Side chains at the interface of a minibinder and a DM2 domain

A tryptophan on one of the target's helices offers a broad aromatic face and a ring NH that can donate a hydrogen bond. Around it lies a mixture of hydrophobic and charged side chains. The target is a DM2 domain-containing protein from Hyphomicrobiales, and its partner is a helical minibinder of 94 residues.

Target sequence: MPTKTTDGKAGAKKAAAKPATKKAAGSKPNALQQPLQPSKELAAIVGSDPLPRGEVVSKMWDYIKKNNLQNPENKREIIADDKLKPIFGKPKVTMFEMNKHLAQHLK

Starting binder: GRRRRFERELDRMLAEFREEIKSMSPEWVFFGLVGEARVIFEEFREYLSLDEMIEMLREKVVRFLASLGFSGFLSSDLILAVIREYMERFFRSQ

All structures and binding changes here are computed predictions, not measurements. Each candidate is made from the working design, the best so far, and edits always refer to binder residues.

Under L68E, the interface is predicted to become neither stronger nor weaker. Binder position 68, in helix 3, makes no steady target contact as leucine or glutamate, which probably explains why a new charge is tolerated. The edit is set aside.

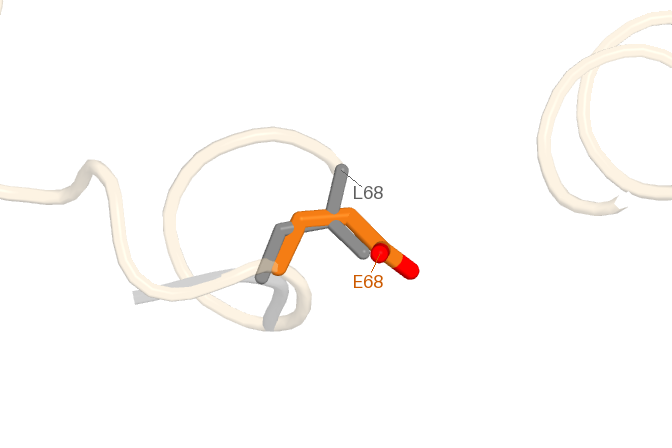
L68E with the old binder overlaid on the new pose, old side chain gray and new orange; target residues, blue in close-ups, are too distant to appear. Dashes in these pictures mark polar contacts in a single prediction; only those that persist from model to model count as bonds in the text.

The E16W variant is predicted to be a weaker binder than the working design. In helix 1, binder E16 forms a salt bridge with target R76, whereas tryptophan rests against target F96. The aromatic contact apparently fails to repay the lost charge pair, so E16 stays.

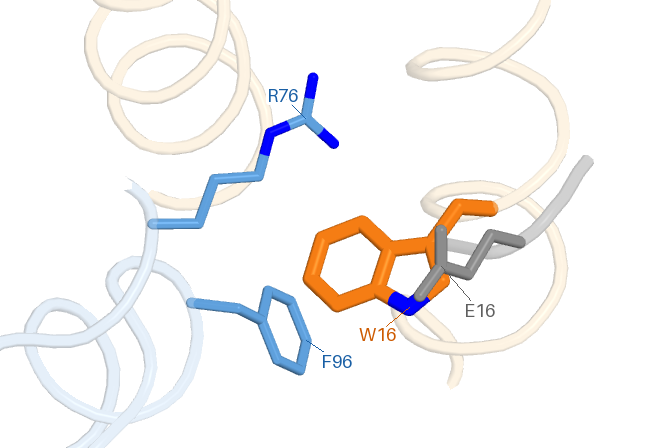
E16W with target R76 and F96.

With S93E, modelled binding holds steady. Binder S93, in helix 4, hydrogen-bonds to target K65, while glutamate finds no lasting partner. Binder Y86 gains a hydrogen bond to the backbone of target E55, so the serine's bond may be either dispensable or compensated. S93 remains.

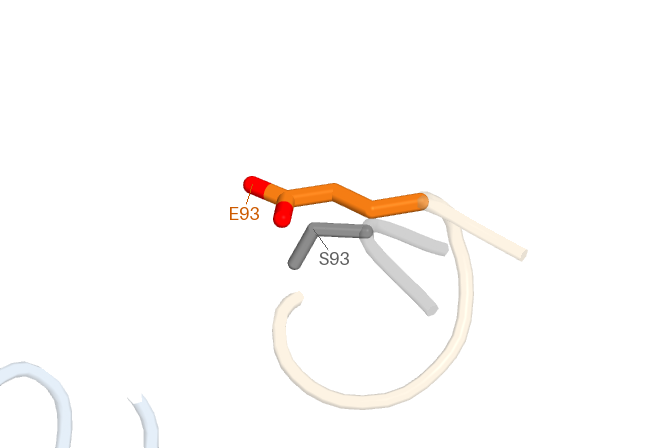
S93E, with the old binder overlaid on the new pose and no target residue near enough to draw.

As for E20H+R38E, predicted binding suffers. Histidine in helix 1 still touches target F96 but lacks the salt bridge from binder E20 to target K100. In helix 2, position 38 exchanges packing against target W61 for a salt bridge to target K65. Either loss could be responsible, and the pair is dropped.

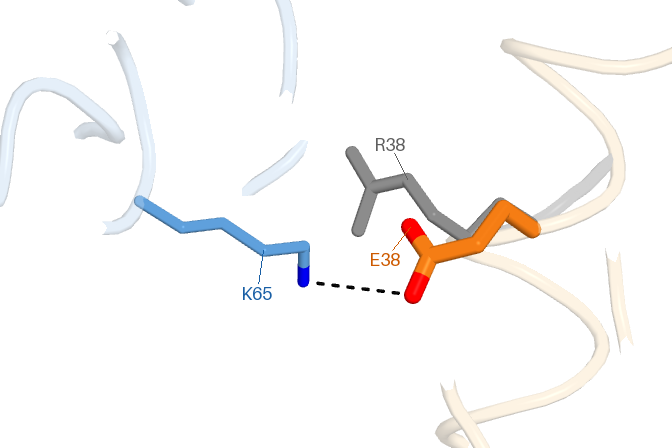
R38E with target K65, the old binder overlaid on the new pose.

Swap in L74M and the binder is expected to bind much like the working design. Leucine and methionine in this binder loop both lean on target L32, suggesting that either hydrophobic shape serves. Leucine stays.

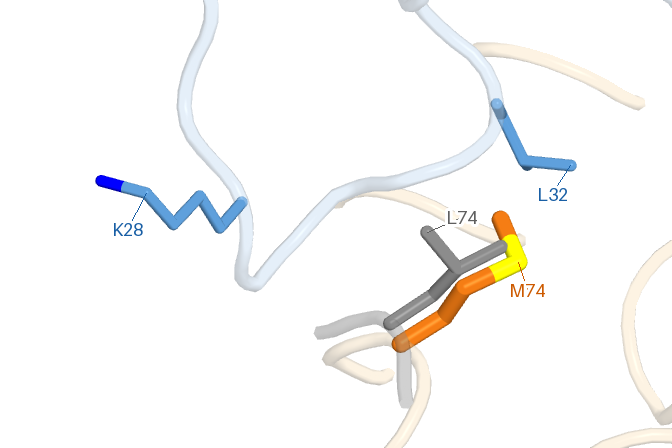
L74M with target K28 and L32.

Under Y86L, the predicted interface becomes far stronger. Binder Y86, in helix 4, only grazes target V57, whereas leucine settles against target S58 and W61. Helix 2 gains contacts too: binder V34 meets target W61, binder E36 meets target F96, and binder R38 hydrogen-bonds to target Q70, although binder V39 leaves target M95. The smaller hydrophobic side chain plausibly lets both helices seat better. Y86L enters the working design.

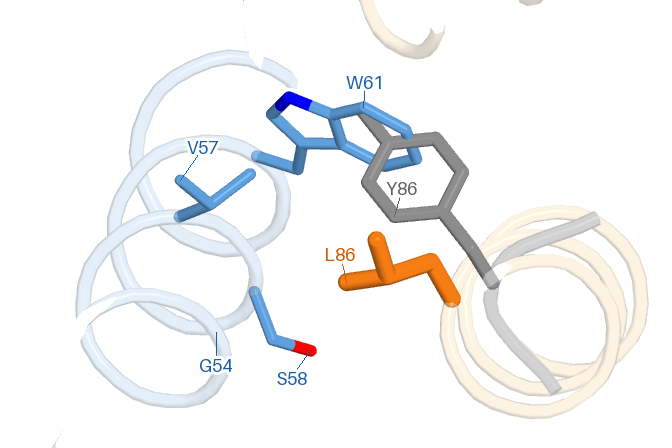
Y86L with target G54, V57, S58 and W61.

Built from that design, the G32Y variant is computed to be the weaker binder. Glycine in helix 2 just brushes target F96 and N99, while tyrosine presses on both and on target M95. However, binder W28 loses target N99, and binder E36 loses its packing and hydrogen bond with target F96. The ring seems to wedge its neighbours away, so G32 stays.

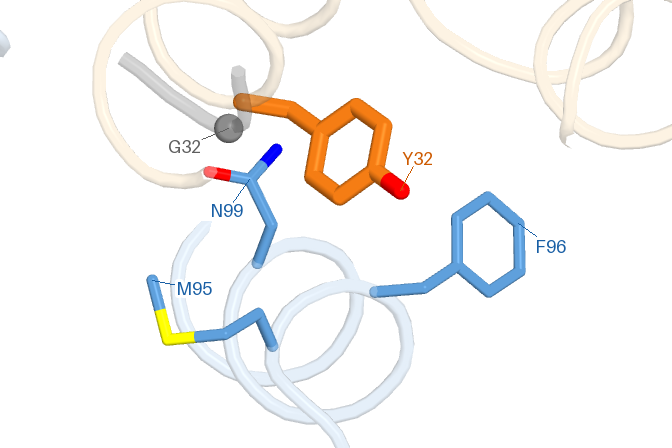
G32Y with target M95, F96 and N99.

With L86Q, predicted binding weakens sharply. Glutamine replaces leucine's packing with hydrogen bonds to target S58 and the backbone of target G54. Binder V34 also parts from target W61, and binder M24 and E36 lose contacts with target F96. Polar groups must shed water to pair up, so these bonds probably return less than a well-fitted hydrophobic contact. L86 is retained.

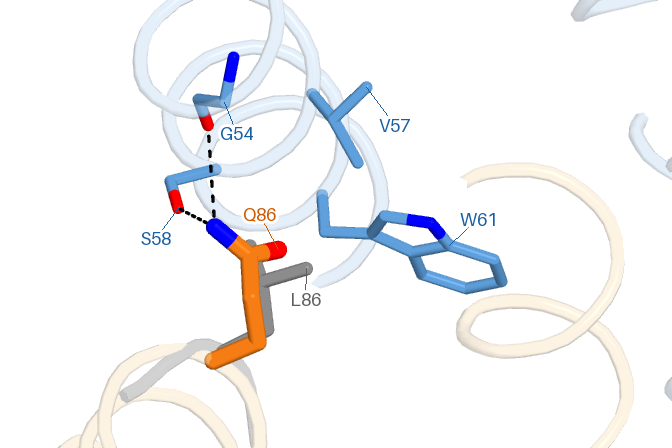
L86Q with target G54, V57, S58 and W61.

In the case of G35S, modelled binding improves. Binder G35, in helix 2, scarcely reaches target W61 and M95. Serine fits against both and hydrogen-bonds to target W61 and N99, apparently filling a small gap where its hydroxyl finds partners. Binder R89 loses a salt bridge to target D62, and binder F90 a backbone hydrogen bond to target K65, but the balance is favorable and G35S is carried forward.

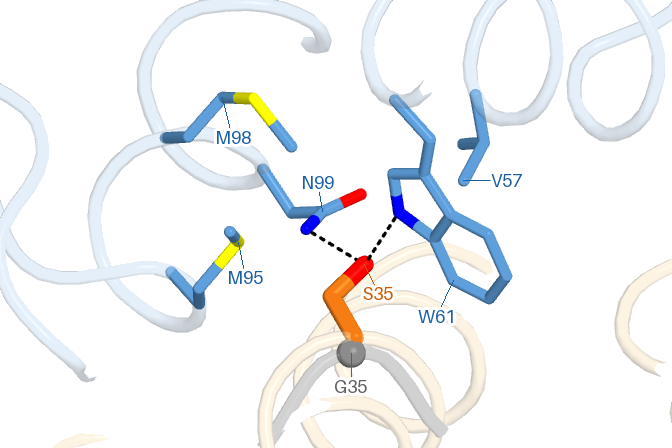
G35S with target V57, W61, M95, M98 and N99.

Swap in R38F and the result is a weaker predicted binder. Phenylalanine still lies against target W61 but cannot make arginine's hydrogen bond to target Q70. Despite some gains elsewhere, target W61 loses its packing with binder V34 and its hydrogen bond with binder S35, and the backbone of binder F31 releases target N99. This disturbance may explain the cost. R38 stays.

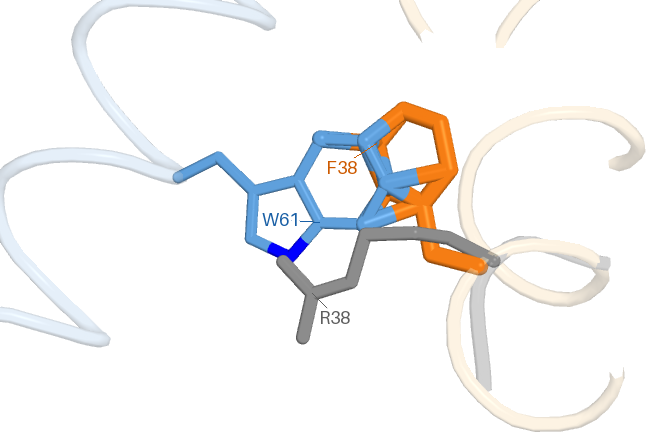
R38F with target W61, the old binder overlaid on the new pose.

Under F17Y, the computed interface is about as strong as before. Either ring in helix 1 rests on target F96, and tyrosine adds a hydrogen bond to target R76. That bond brings no evident benefit, perhaps because water competes for it, and the edit is not kept.

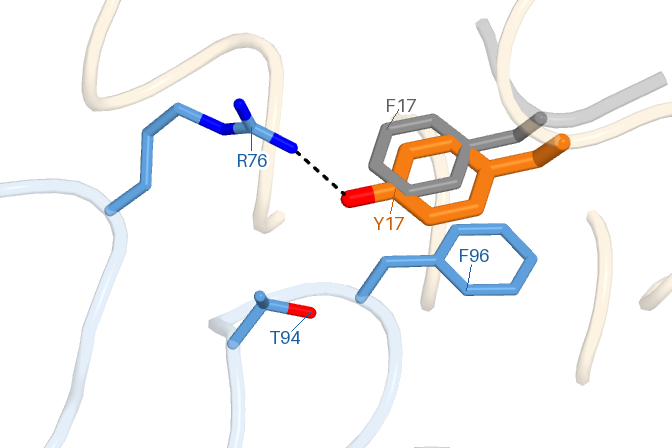
F17Y with target R76, T94 and F96.

The V34M variant is predicted to match the working design. Methionine in helix 2 touches target W61 as valine does, while binder L86 and R89 lose contact with target S58. Extra length seems to offer no net advantage, so V34 remains.

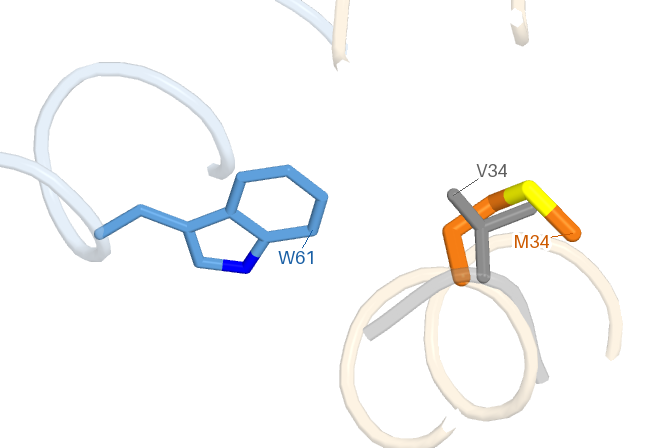
V34M with target W61, the old binder overlaid on the new pose.

With R38H, binding is expected to hold steady. Histidine lies against target W61 and M95 and gives up the hydrogen bond to target Q70, so that bond appears dispensable. Unlike phenylalanine, this polar ring leaves the neighbouring contacts of helix 2 intact. The working design keeps arginine.

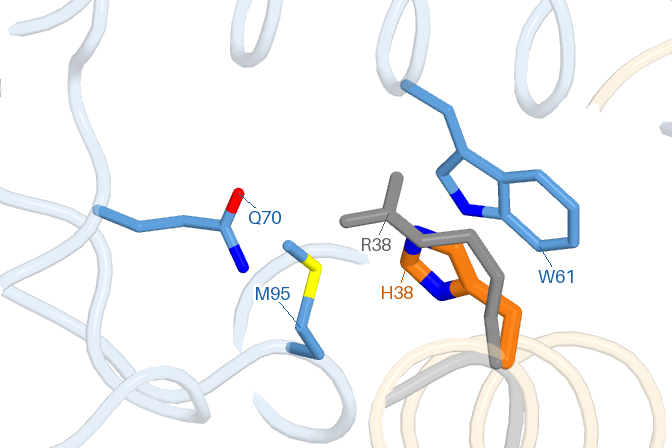
R38H with target W61, Q70 and M95.

Turning to E27R+W28K, predicted binding suffers. In helix 2, binder E27 lies along target A31, L32 and R53; arginine keeps only A31 and brings a like charge near R53. Binder W28 spans target R53, N99, L102, A103 and L106, of which lysine reaches only A103. Repulsion and lost packing may both contribute, and neither edit is kept.

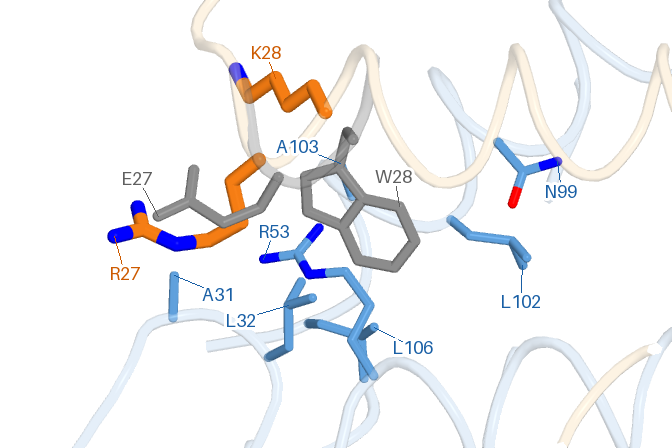
E27R+W28K with target A31, L32, R53, N99, L102, A103 and L106.

Swap in R38I and the binder ends up far weaker in the prediction. Isoleucine touches target W61 without bonding to target Q70. As with phenylalanine, binder F31 loses its backbone bond to target N99 and binder V34 leaves target W61; binder E36 also stops packing against target F96. A purely hydrophobic residue here seems to unsettle helix 2, though the contacts do not explain why isoleucine costs so much more. R38 stays.

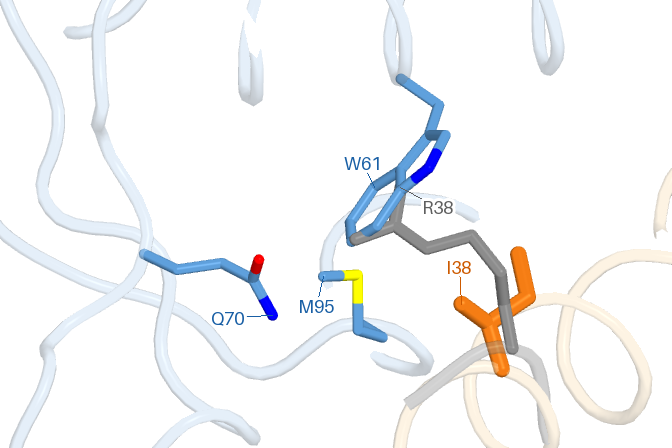
R38I with target W61, Q70 and M95.

Under E16W+W28L, the modelled interface becomes far weaker. Tryptophan at binder position 16 merely skims target R76, and the salt bridge is gone. Leucine at binder position 28 touches target N99 and K100 but misses R53, L102, A103 and L106. E16W was unfavorable alone in an earlier design, so the losses may compound. Both edits are discarded.

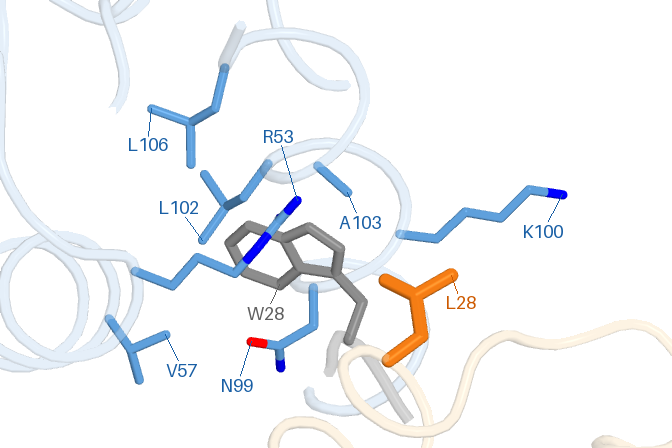
W28L with target R53, V57, N99, K100, L102, A103 and L106.

The F17N+L78E variant is predicted to be a stronger binder than the working design. Asparagine at binder position 17 still rests on target F96, and position 78, in helix 4, hardly reaches target N30 before or after. Binder F73 gains contact with target L32, while binder E36 packs against target R76 and lets go of target M95 and the F96 backbone. These shifts do not clearly explain the gain, and neither edit can be credited alone. Both join the working design.

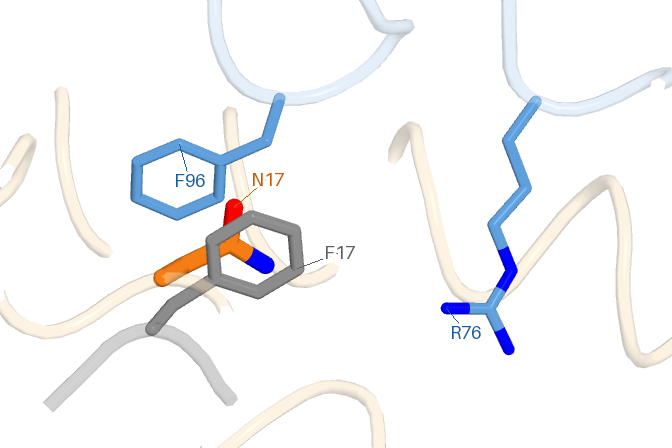
F17N with target R76 and F96.

With F73L, computed binding is essentially unchanged. Binder F73 reaches from a loop to target L32, whereas leucine makes no steady contact. This interaction therefore seems to contribute little. The edit is not carried forward.

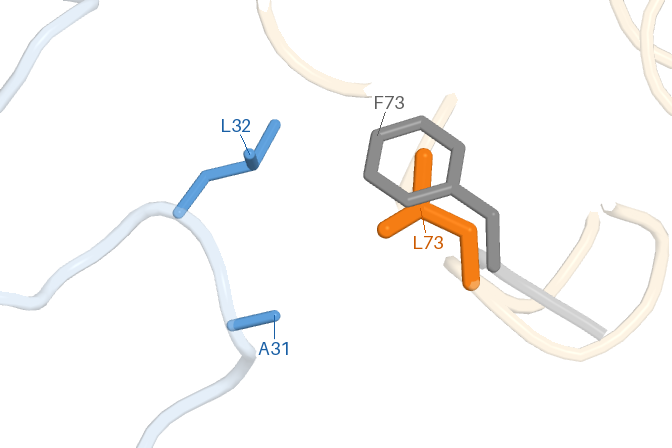
F73L with target A31 and L32.

As for W28K alone, predicted binding suffers. Lysine keeps target A103 but abandons tryptophan's contacts with target R53, N99, L102 and L106, and binder E27 slips off target L32. New contacts from binder F31 and E36 do not make up the difference. A slender charged chain presumably cannot cover this largely hydrophobic patch as an indole ring does, so W28 stays.

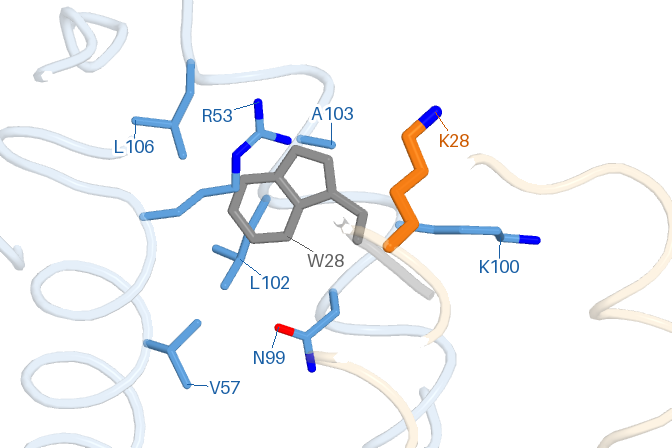
W28K with target R53, V57, N99, K100, L102, A103 and L106.

The best design of the series is the start with F17N+G35S+L78E+Y86L. It is predicted to bind far better than the start, and its interface is modelled with confidence.

Final binder: GRRRRFERELDRMLAENREEIKSMSPEWVFFGLVSEARVIFEEFREYLSLDEMIEMLREKVVRFLASLGFSGFLSSDEILAVIRELMERFFRSQ

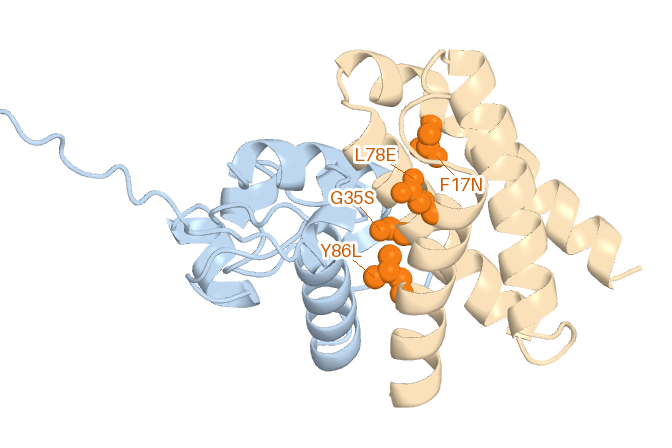
The whole final complex, with the target pale blue, the binder pale orange and side chains that differ from the start as orange spheres.

The predictions favor a binder that fits helices 2 and 4 closely around target W61. That means a moderately sized hydrophobic leucine at binder position 86, a small hydrogen-bonding serine at 35, and arginine or histidine at 38, both polar yet able to lie against a ring. On the flanks, they favor binder W28 across the patch at target L102, A103 and L106, binder E16 paired with target R76, and glycine at binder position 32. Binder N17 and E78 are supported only as a pair, while the substitutions tried at 34, 68, 73, 74 and 93 make little difference.

In the binder, the predictions argue against tyrosine or glutamine at 86, a bulky ring at 32, purely hydrophobic residues at 38, lysine at 28 and tryptophan at 16. An added contact appears to be worth little on this target if it displaces those that its neighbours already make.